Client: The target is bacterioferritin (cytochrome b1) from Cyanophyceae.

Target sequence: MMQFNRDKTINFLQQILEFELAGVVRYTTYSLMVNNSEKNEIVDFLREQAEESLFHSQKVGEALVSINGNPQPRITPIAELESYSVKDILNASLAHEKQALGLYEKLLDTLKGSNSDIEKFVTNMIHEEGHHAQELAEMIDGLNSEQ

Starting minibinder: MKKSFKEKFRIFRLMFLFRRLIAIVLWSGKLDEKDERKLKKARKEWAKLSDEEKKKAVEKFEKVVEEQLKKAKSEEDRERLEKLLERLKKILKQ

This is the structural model for those sequences.
């Protein structure tokens, strides 16, 4: 079993924890503020995203504790949007998911070759978030084409 | 939103629900009560689709299956995945 750098891994796990908790706040707020007369499907999607962010924060936090990290109660700052149109919300959501993907990739770099349970978790997260980001980008492109 | 966007969005949400169920089974080994509600929601969303939307959803689902089976490197993950995929395929036949 190969070793990994615990200090770097703890640092990235904490950053991801903060970012995923910010996702809970972000998506919950978006679901309440979205401007659209046909918003039920968008609201449901955003609530599902908030639930996913909470699930991810729990798994990331459990990983952090499992290697003797001490989770800190911080949340990555969330910028306000100029409008809460469906388009602006989906673009902000895509940007958030791309940032999350980048953090998971940095975390994976600290774990590569360790054959740890955390490495397996992070690898699966990157694949899942990558597909989610790609699908969201395709939906945004579709929305732009229909103007 | 235009009708064509709403149709694409319904299919997107159904695929999202399927991907989440797959991820949960791969991480936890099974679905809990909250997750079973997600499966029930996926069944309801499938029932709302038109015949044309259902055809597109099946095509996308087949791609999801292909991707997930490619990623499943351990026999344990494959068995978990195949068991769930059987349940999801039943939804698509209704």
């Amino acid at each position: 079993m190969m070793q990994f750098n615990r200090d770097k891994t703890i640092n990235f796990l904490q950053q991801i924890l903060e970012f995923e908790l910010a996702g809970v706040v972000r998506y919950t707020t978006y679901s309440l503020m979205v401007n659209n007369s046909e918003k039920n499907e968008i609201v449901d999607f955003l609530r599902e995203q908030a639930e996913e962010s909470l699930f991810h924060s729990q798994k990331v936090g459990e990983a952090l504790v499992s290697i003797n990290g001490n989770p800190q109660p911080r949340i990555t700052p969330i910028a306000e949007l100029e409008s809460y149109s469906v388009k602006d919300i989906l673009n902000a959501s895509l940007a958030h998911e791309k940032q999350a993907l980048g953090l998971y990739e940095k975390l994976l770099d600290t774990l590569k070759g360790s054959n740890s349970d955390i490495e397996k978790f992070v690898t699966n997260m990157i694949h899942e978030e990558g597909h989610h980001a790609q699908e969201l980008a395709e939906m945004i492109d579709g929305l732009n084409s229909e103007q | 939103m235009k009708k064509s966007f709403k149709e694409k969005f319904r299919i997107f949400r159904l695929m999202f629900l399927f991907r989440r169920l797959i991820a949960i089974v791969l991480w936890s080994g099974k679905l809990d009560e909250k997750d079973e509600r997600k499966l029930k929601k996926a069944r309801k969303e499938w029932a709302k689709l038109s015949d044309e939307e259902k055809k597109k959803a099946v095509e996308k689902f087949e791609k999801v299956v292909e991707e997930q089976l490619k990623k499943a490197k351990s026999e344990e993950d494959r068995e978990r995945l195949e068991k769930l995929l059987e349940r999801l395929k039943k939804i698509l036949k209704q």

Consultant: Every structure and outcome discussed here is a computational prediction, not a measurement.

Client: The first step swaps R to P at position 10, in the binder's first helix. How does it fare?

Consultant: It is predicted to bind worse, so the starting sequence remains the working design. R10 forms a salt bridge with the target's E41, whereas proline makes no lasting contact. The binder's F5 gains packing against target I42 and L90, but this apparently cannot offset the lost charge pair and proline's tendency to disturb a helix.

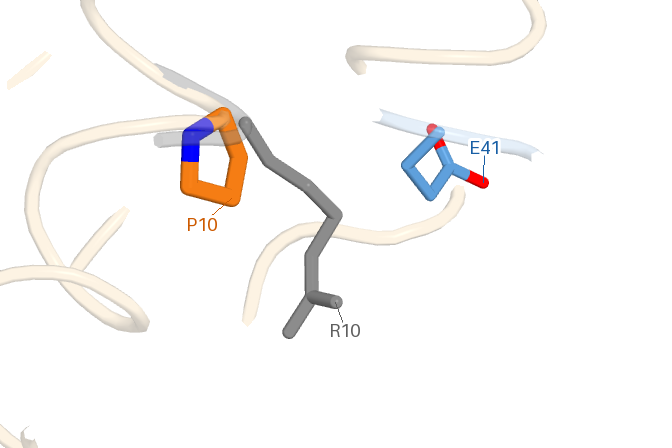
R to P at position 10 beside target E41, with the old side chain gray, the new one orange and target residues blue. Throughout, dashed lines are the polar contacts of just the one model drawn; the text counts only contacts that most of the models share.

Client: What about M to L at position 1, W to E at position 27 and K to S at position 93, together?

Consultant: The score is about level, and none is kept. At the binder's tip, L1 trades methionine's contact with target I42 for E38 and V86. W27 lies against the target's F55, H56, F121 and M125, and glutamate replaces all that with a salt bridge to K59. Position 93 has no stable contact either way. Losing so much aromatic packing might be expected to hurt, but these swaps could mask one another.

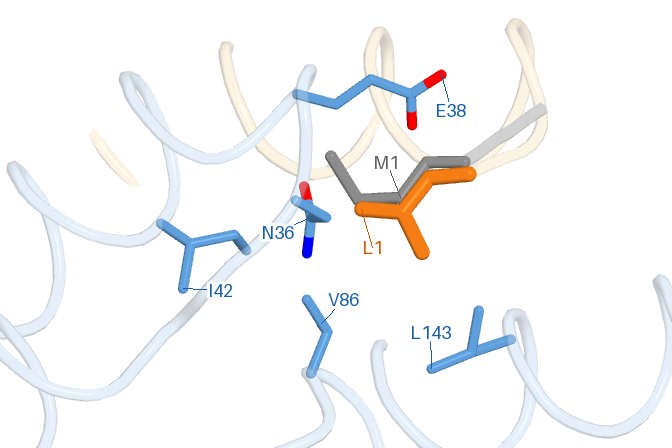
M to L at position 1, near target E38, I42 and V86.

Client: And R to E at position 20, in the first helix?

Consultant: That is inferior by the score and is dropped. R20 pairs with two target glutamates, E52 and E128. The new glutamate still touches E52, but now puts negative charge beside negative charge. Turning attraction into repulsion is the likely cost.

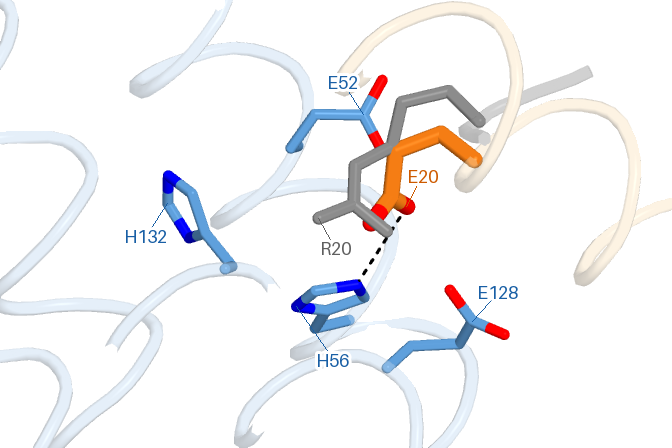
R to E at position 20, with target E52, H56, E128 and H132.

Client: Suppose M to L at position 1 comes with K to Q at position 38.

Consultant: The pair is predicted to bind better and becomes the working design. In the second helix, the binder's K38 only grazes target E51 and E52, while glutamine makes a hydrogen bond to E51. L1 gives up the packing on target I42 and just brushes E38 and L143. The hydrogen bond is a plausible gain, though neither swap is tested alone.

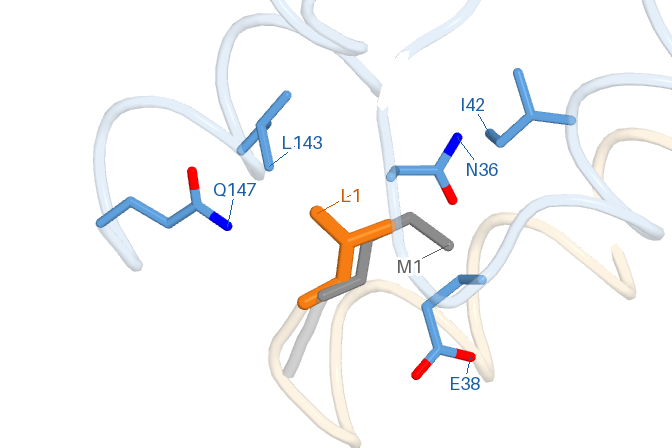
M to L at position 1, near target E38, I42 and L143.

Client: Next come three swaps in the first helix: F to R at position 9, F to V at position 16 and R to K at position 19.

Consultant: This variant is far inferior by the score and is discarded. It has no reliable modelled placement, so only the old contacts can be described. F9 sits among target E41, I42, F45 and M139; F16 covers E48, Q49, E52 and H132; R19 pairs with E135. Putting a charge into F9's largely hydrophobic site is a reasonable suspect, but the blame cannot be divided.

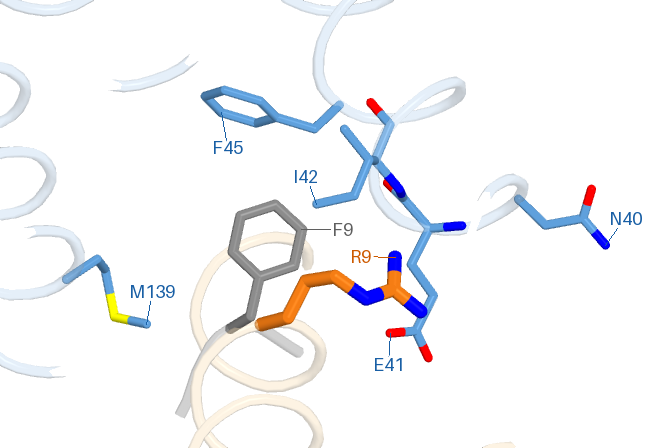
F to R at position 9, with the variant laid onto the earlier design's pose near target E41, I42, F45 and M139.

Client: What does F to R at position 16 do alone?

Consultant: It is superior by the score and joins the working design. Phenylalanine's neighbors here are mostly polar. Arginine keeps the packing against target Q49 and H132, adds F45, hydrogen-bonds to Q49 and reaches E97 for a salt bridge. Its long stem and charged tip seem to suit this mixed site. Elsewhere, the binder's F9 picks up target L90, and L1 gains a backbone hydrogen bond to target E38.

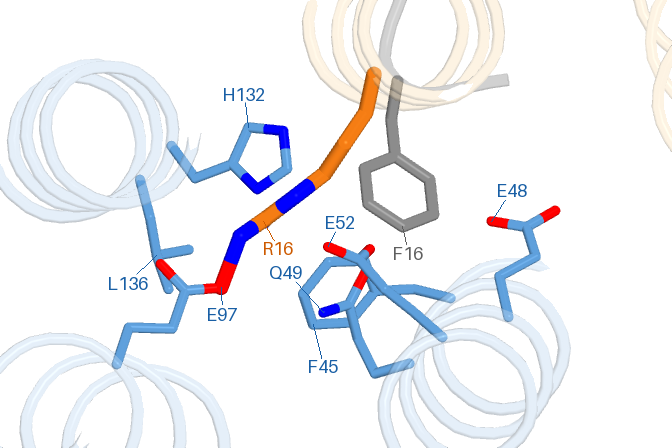
R to F is shown in the order old F, new R at position 16, among target F45, Q49, E97 and H132.

Client: How about R to Y at position 19?

Consultant: Predicted binding is worse, so arginine stays. Both side chains touch and hydrogen-bond to target H131, but only arginine forms a salt bridge with E135. The binder's E67 also loses its hydrogen bond to H131, and the recent gains at L1 and F9 disappear. Giving up the E135 pairing with nothing in return probably contributes.

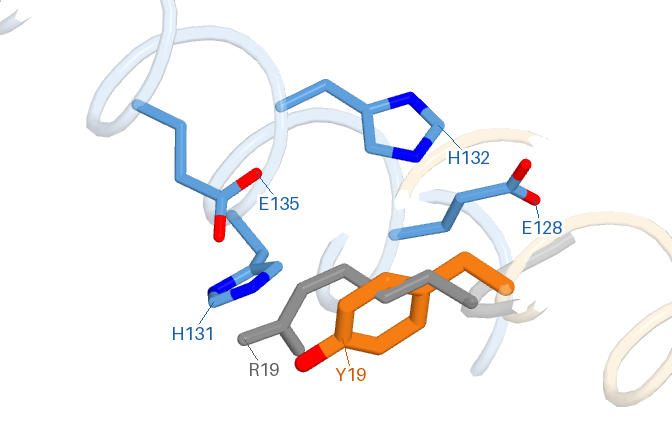
R to Y at position 19, near target H131, H132 and E135.

Client: Further along that helix, what happens with A to N at position 23?

Consultant: The score hardly moves, and the swap is not kept. Alanine just skims target E128, and asparagine only skims N124 and E128. The binder's E67 loses its hydrogen bond to target H131. The larger polar group appears to fit without finding a firm partner.

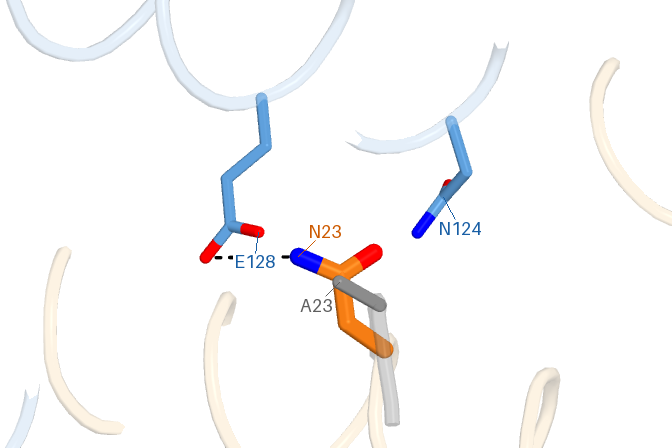
A to N at position 23, beside target N124 and E128.

Client: And K to Q at position 2, in the opening loop?

Consultant: Predicted binding is essentially unchanged, so K2 remains. Either residue rests against target E146 and hydrogen-bonds to its backbone, which suggests this contact needs no positive charge. L1's packing on target E38 is lost with little apparent effect.

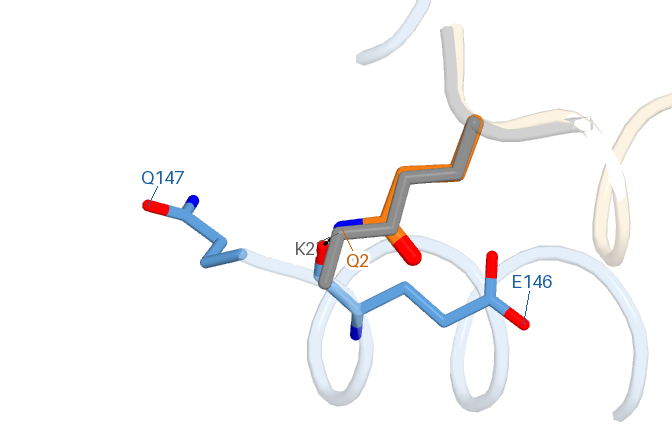
K to Q at position 2, beside target E146 and Q147.

Client: In the third helix, what about K to R at position 71?

Consultant: It comes out about even by the score and is not adopted. Lysine simply lies against target H127. Arginine keeps that contact and adds hydrogen bonds to N124 and a salt bridge with E128. The contacts do not explain why this brings no gain.

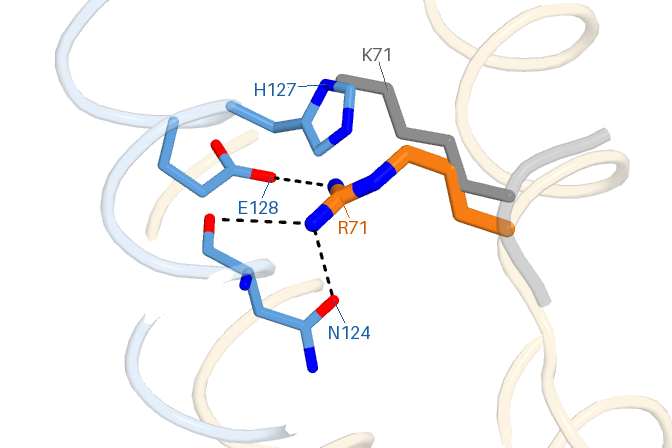
K to R at position 71, with the old binder laid onto the new pose near target N124, H127 and E128.

Client: The next step combines R to Y at position 19 with R to Q at position 20.

Consultant: That combination is predicted to bind worse and is set aside. Y19 lies against target H127 and H131, again without the E135 salt bridge. Position 20 shifts from target E52 to F55 and E128. A few contacts appear elsewhere, but the binder's Q38 and K41 lose their bonds to target E51 and E48. Since tyrosine alone is already unfavorable, this says little about glutamine.

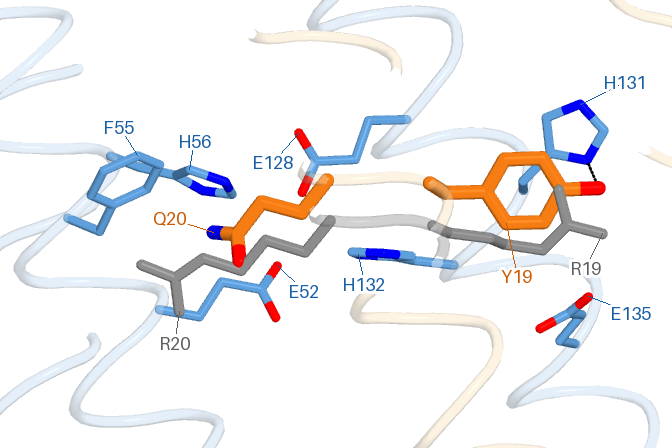
R to Y at position 19 and R to Q at position 20, near target E52, F55, E128, H131 and E135.

Client: What follows from K to Y at position 41, in the second helix?

Consultant: The result is superior by the score, and Y41 is carried forward. Lysine packs against target E48 and forms a salt bridge with it. Tyrosine keeps the packing and offers a hydrogen bond instead. A rigid ring may hold this contact better than a flexible chain, even beside an acidic partner.

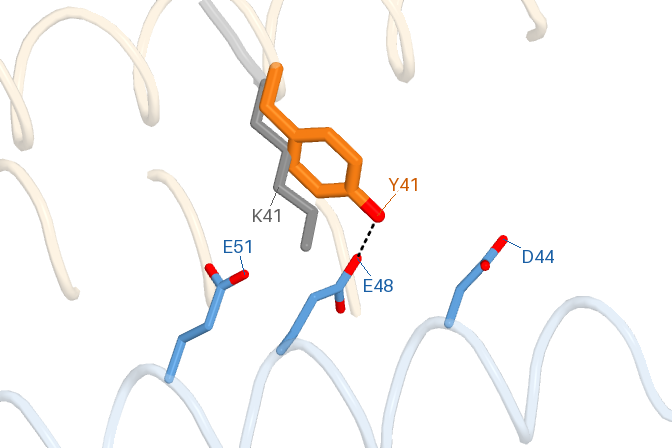
K to Y at position 41, with target D44, E48 and E51.

Client: How do F to M at position 12 and R to H at position 19 do together?

Consultant: They roughly tie by the score, leaving the working design as it is. Methionine retains phenylalanine's contacts with target F45, E135 and L136, but loses M139. H19 sits only loosely near target E128, H131 and H132. Its salt bridge is gone, but the binder's K60 now pairs with target E135, which may compensate.

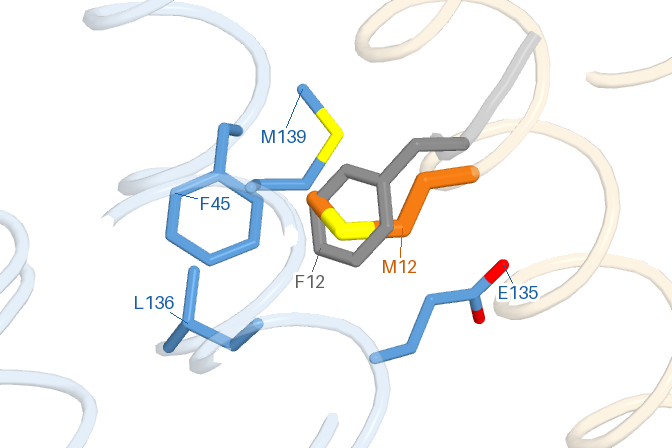
F to M at position 12, among target F45, E135, L136 and M139.

Client: Now take R to Q at position 20, K to R at position 34 and K to R at position 71.

Consultant: Together they are predicted to bind better, and all three enter the working design. Q20 gives up arginine's bonds to target E48 and E52 and rests against E128. In the second helix, K34 hardly reaches target Q58, whereas R34 forms a salt bridge with E51 and lies against F55, while the binder's Q38 releases E51. R71 turns glancing contacts into hydrogen bonds with target N124 and H127. That swap is neutral alone in an earlier design, so R34 is an appealing explanation, but nothing isolates it.

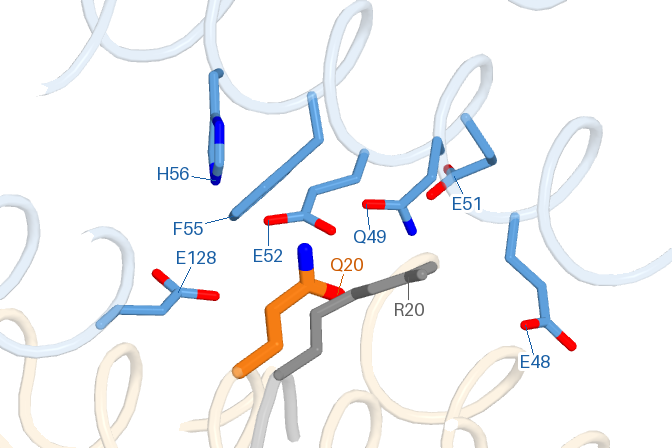
R to Q at position 20, near target E48, E52, F55 and E128.

Client: What about Y to R at position 41?

Consultant: By the score it is inferior, so tyrosine stays. Arginine leaves target E48 for a salt bridge with E51, and the binder's R34 loses its own bridge to that glutamate. R16 also loses a hydrogen bond to the backbone of target H132. The two arginines at 34 and 41 seem to compete for one partner.

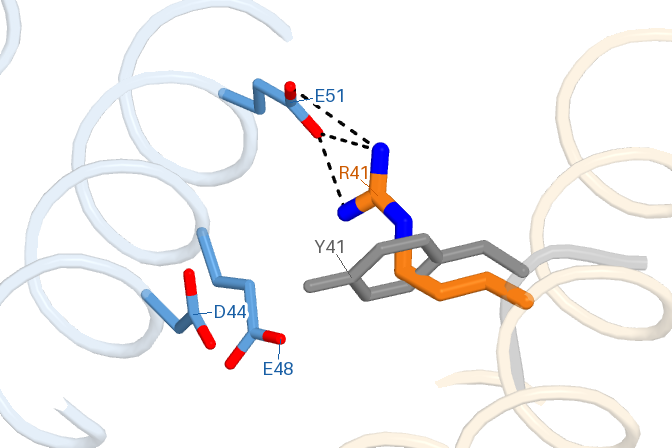
Y to R at position 41, with target D44, E48 and E51.

Client: And F to P at position 12?

Consultant: It is predicted to bind far worse, with no dependable placement on the target, and is rejected. F12 nestles among target F45, E135, L136 and M139. Methionine can cover most of that site, but proline is short and lacks the backbone hydrogen a helix needs. It probably costs both the packing and the shape of the main contact helix.

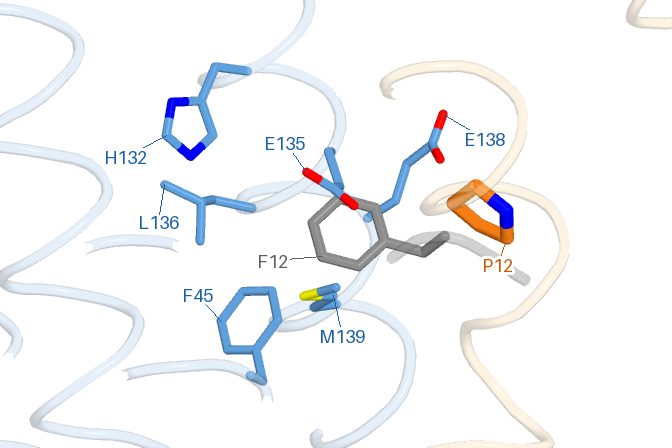
F to P at position 12, near target F45, E135, L136 and M139.

Client: Which design is best overall?

Consultant: The one carrying L1, R16, Q20, R34, Q38, Y41 and R71. It is far superior to the start by the score, and its interface is predicted with confidence.

Final sequence: LKKSFKEKFRIFRLMRLFRQLIAIVLWSGKLDERDERQLKYARKEWAKLSDEEKKKAVEKFEKVVEEQLKRAKSEEDRERLEKLLERLKKILKQ

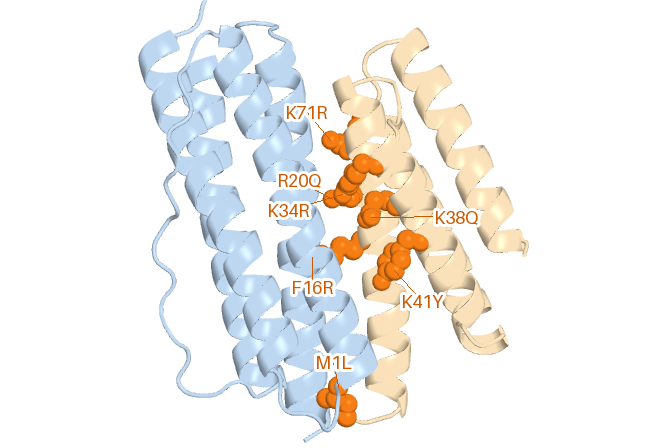
The whole final complex, with the target pale blue, the binder pale orange and side chains that differ from the start as orange spheres.

Client: So what does this target want from a binder?

Consultant: The predictions favor an unbroken first helix with large hydrophobic residues at positions 5, 9 and 12, covering target I42, F45, L90, L136 and M139. W27 covers another patch around target F55, F121 and M125, though it may be replaceable.

Around these, the largely acidic surface favors well-placed positive side chains: R10 for target E41, R13 for D44 and E48, R16 for E97, R19 for E135 and R34 for E51. Neutral residues have a place too, with tyrosine preferred at position 41 and glutamine accommodated at position 20.

The predictions argue against proline in the first helix, negative charge at position 20, tyrosine at position 19 and a second arginine competing for target E51. They also suggest, less directly, keeping charge out of position 9.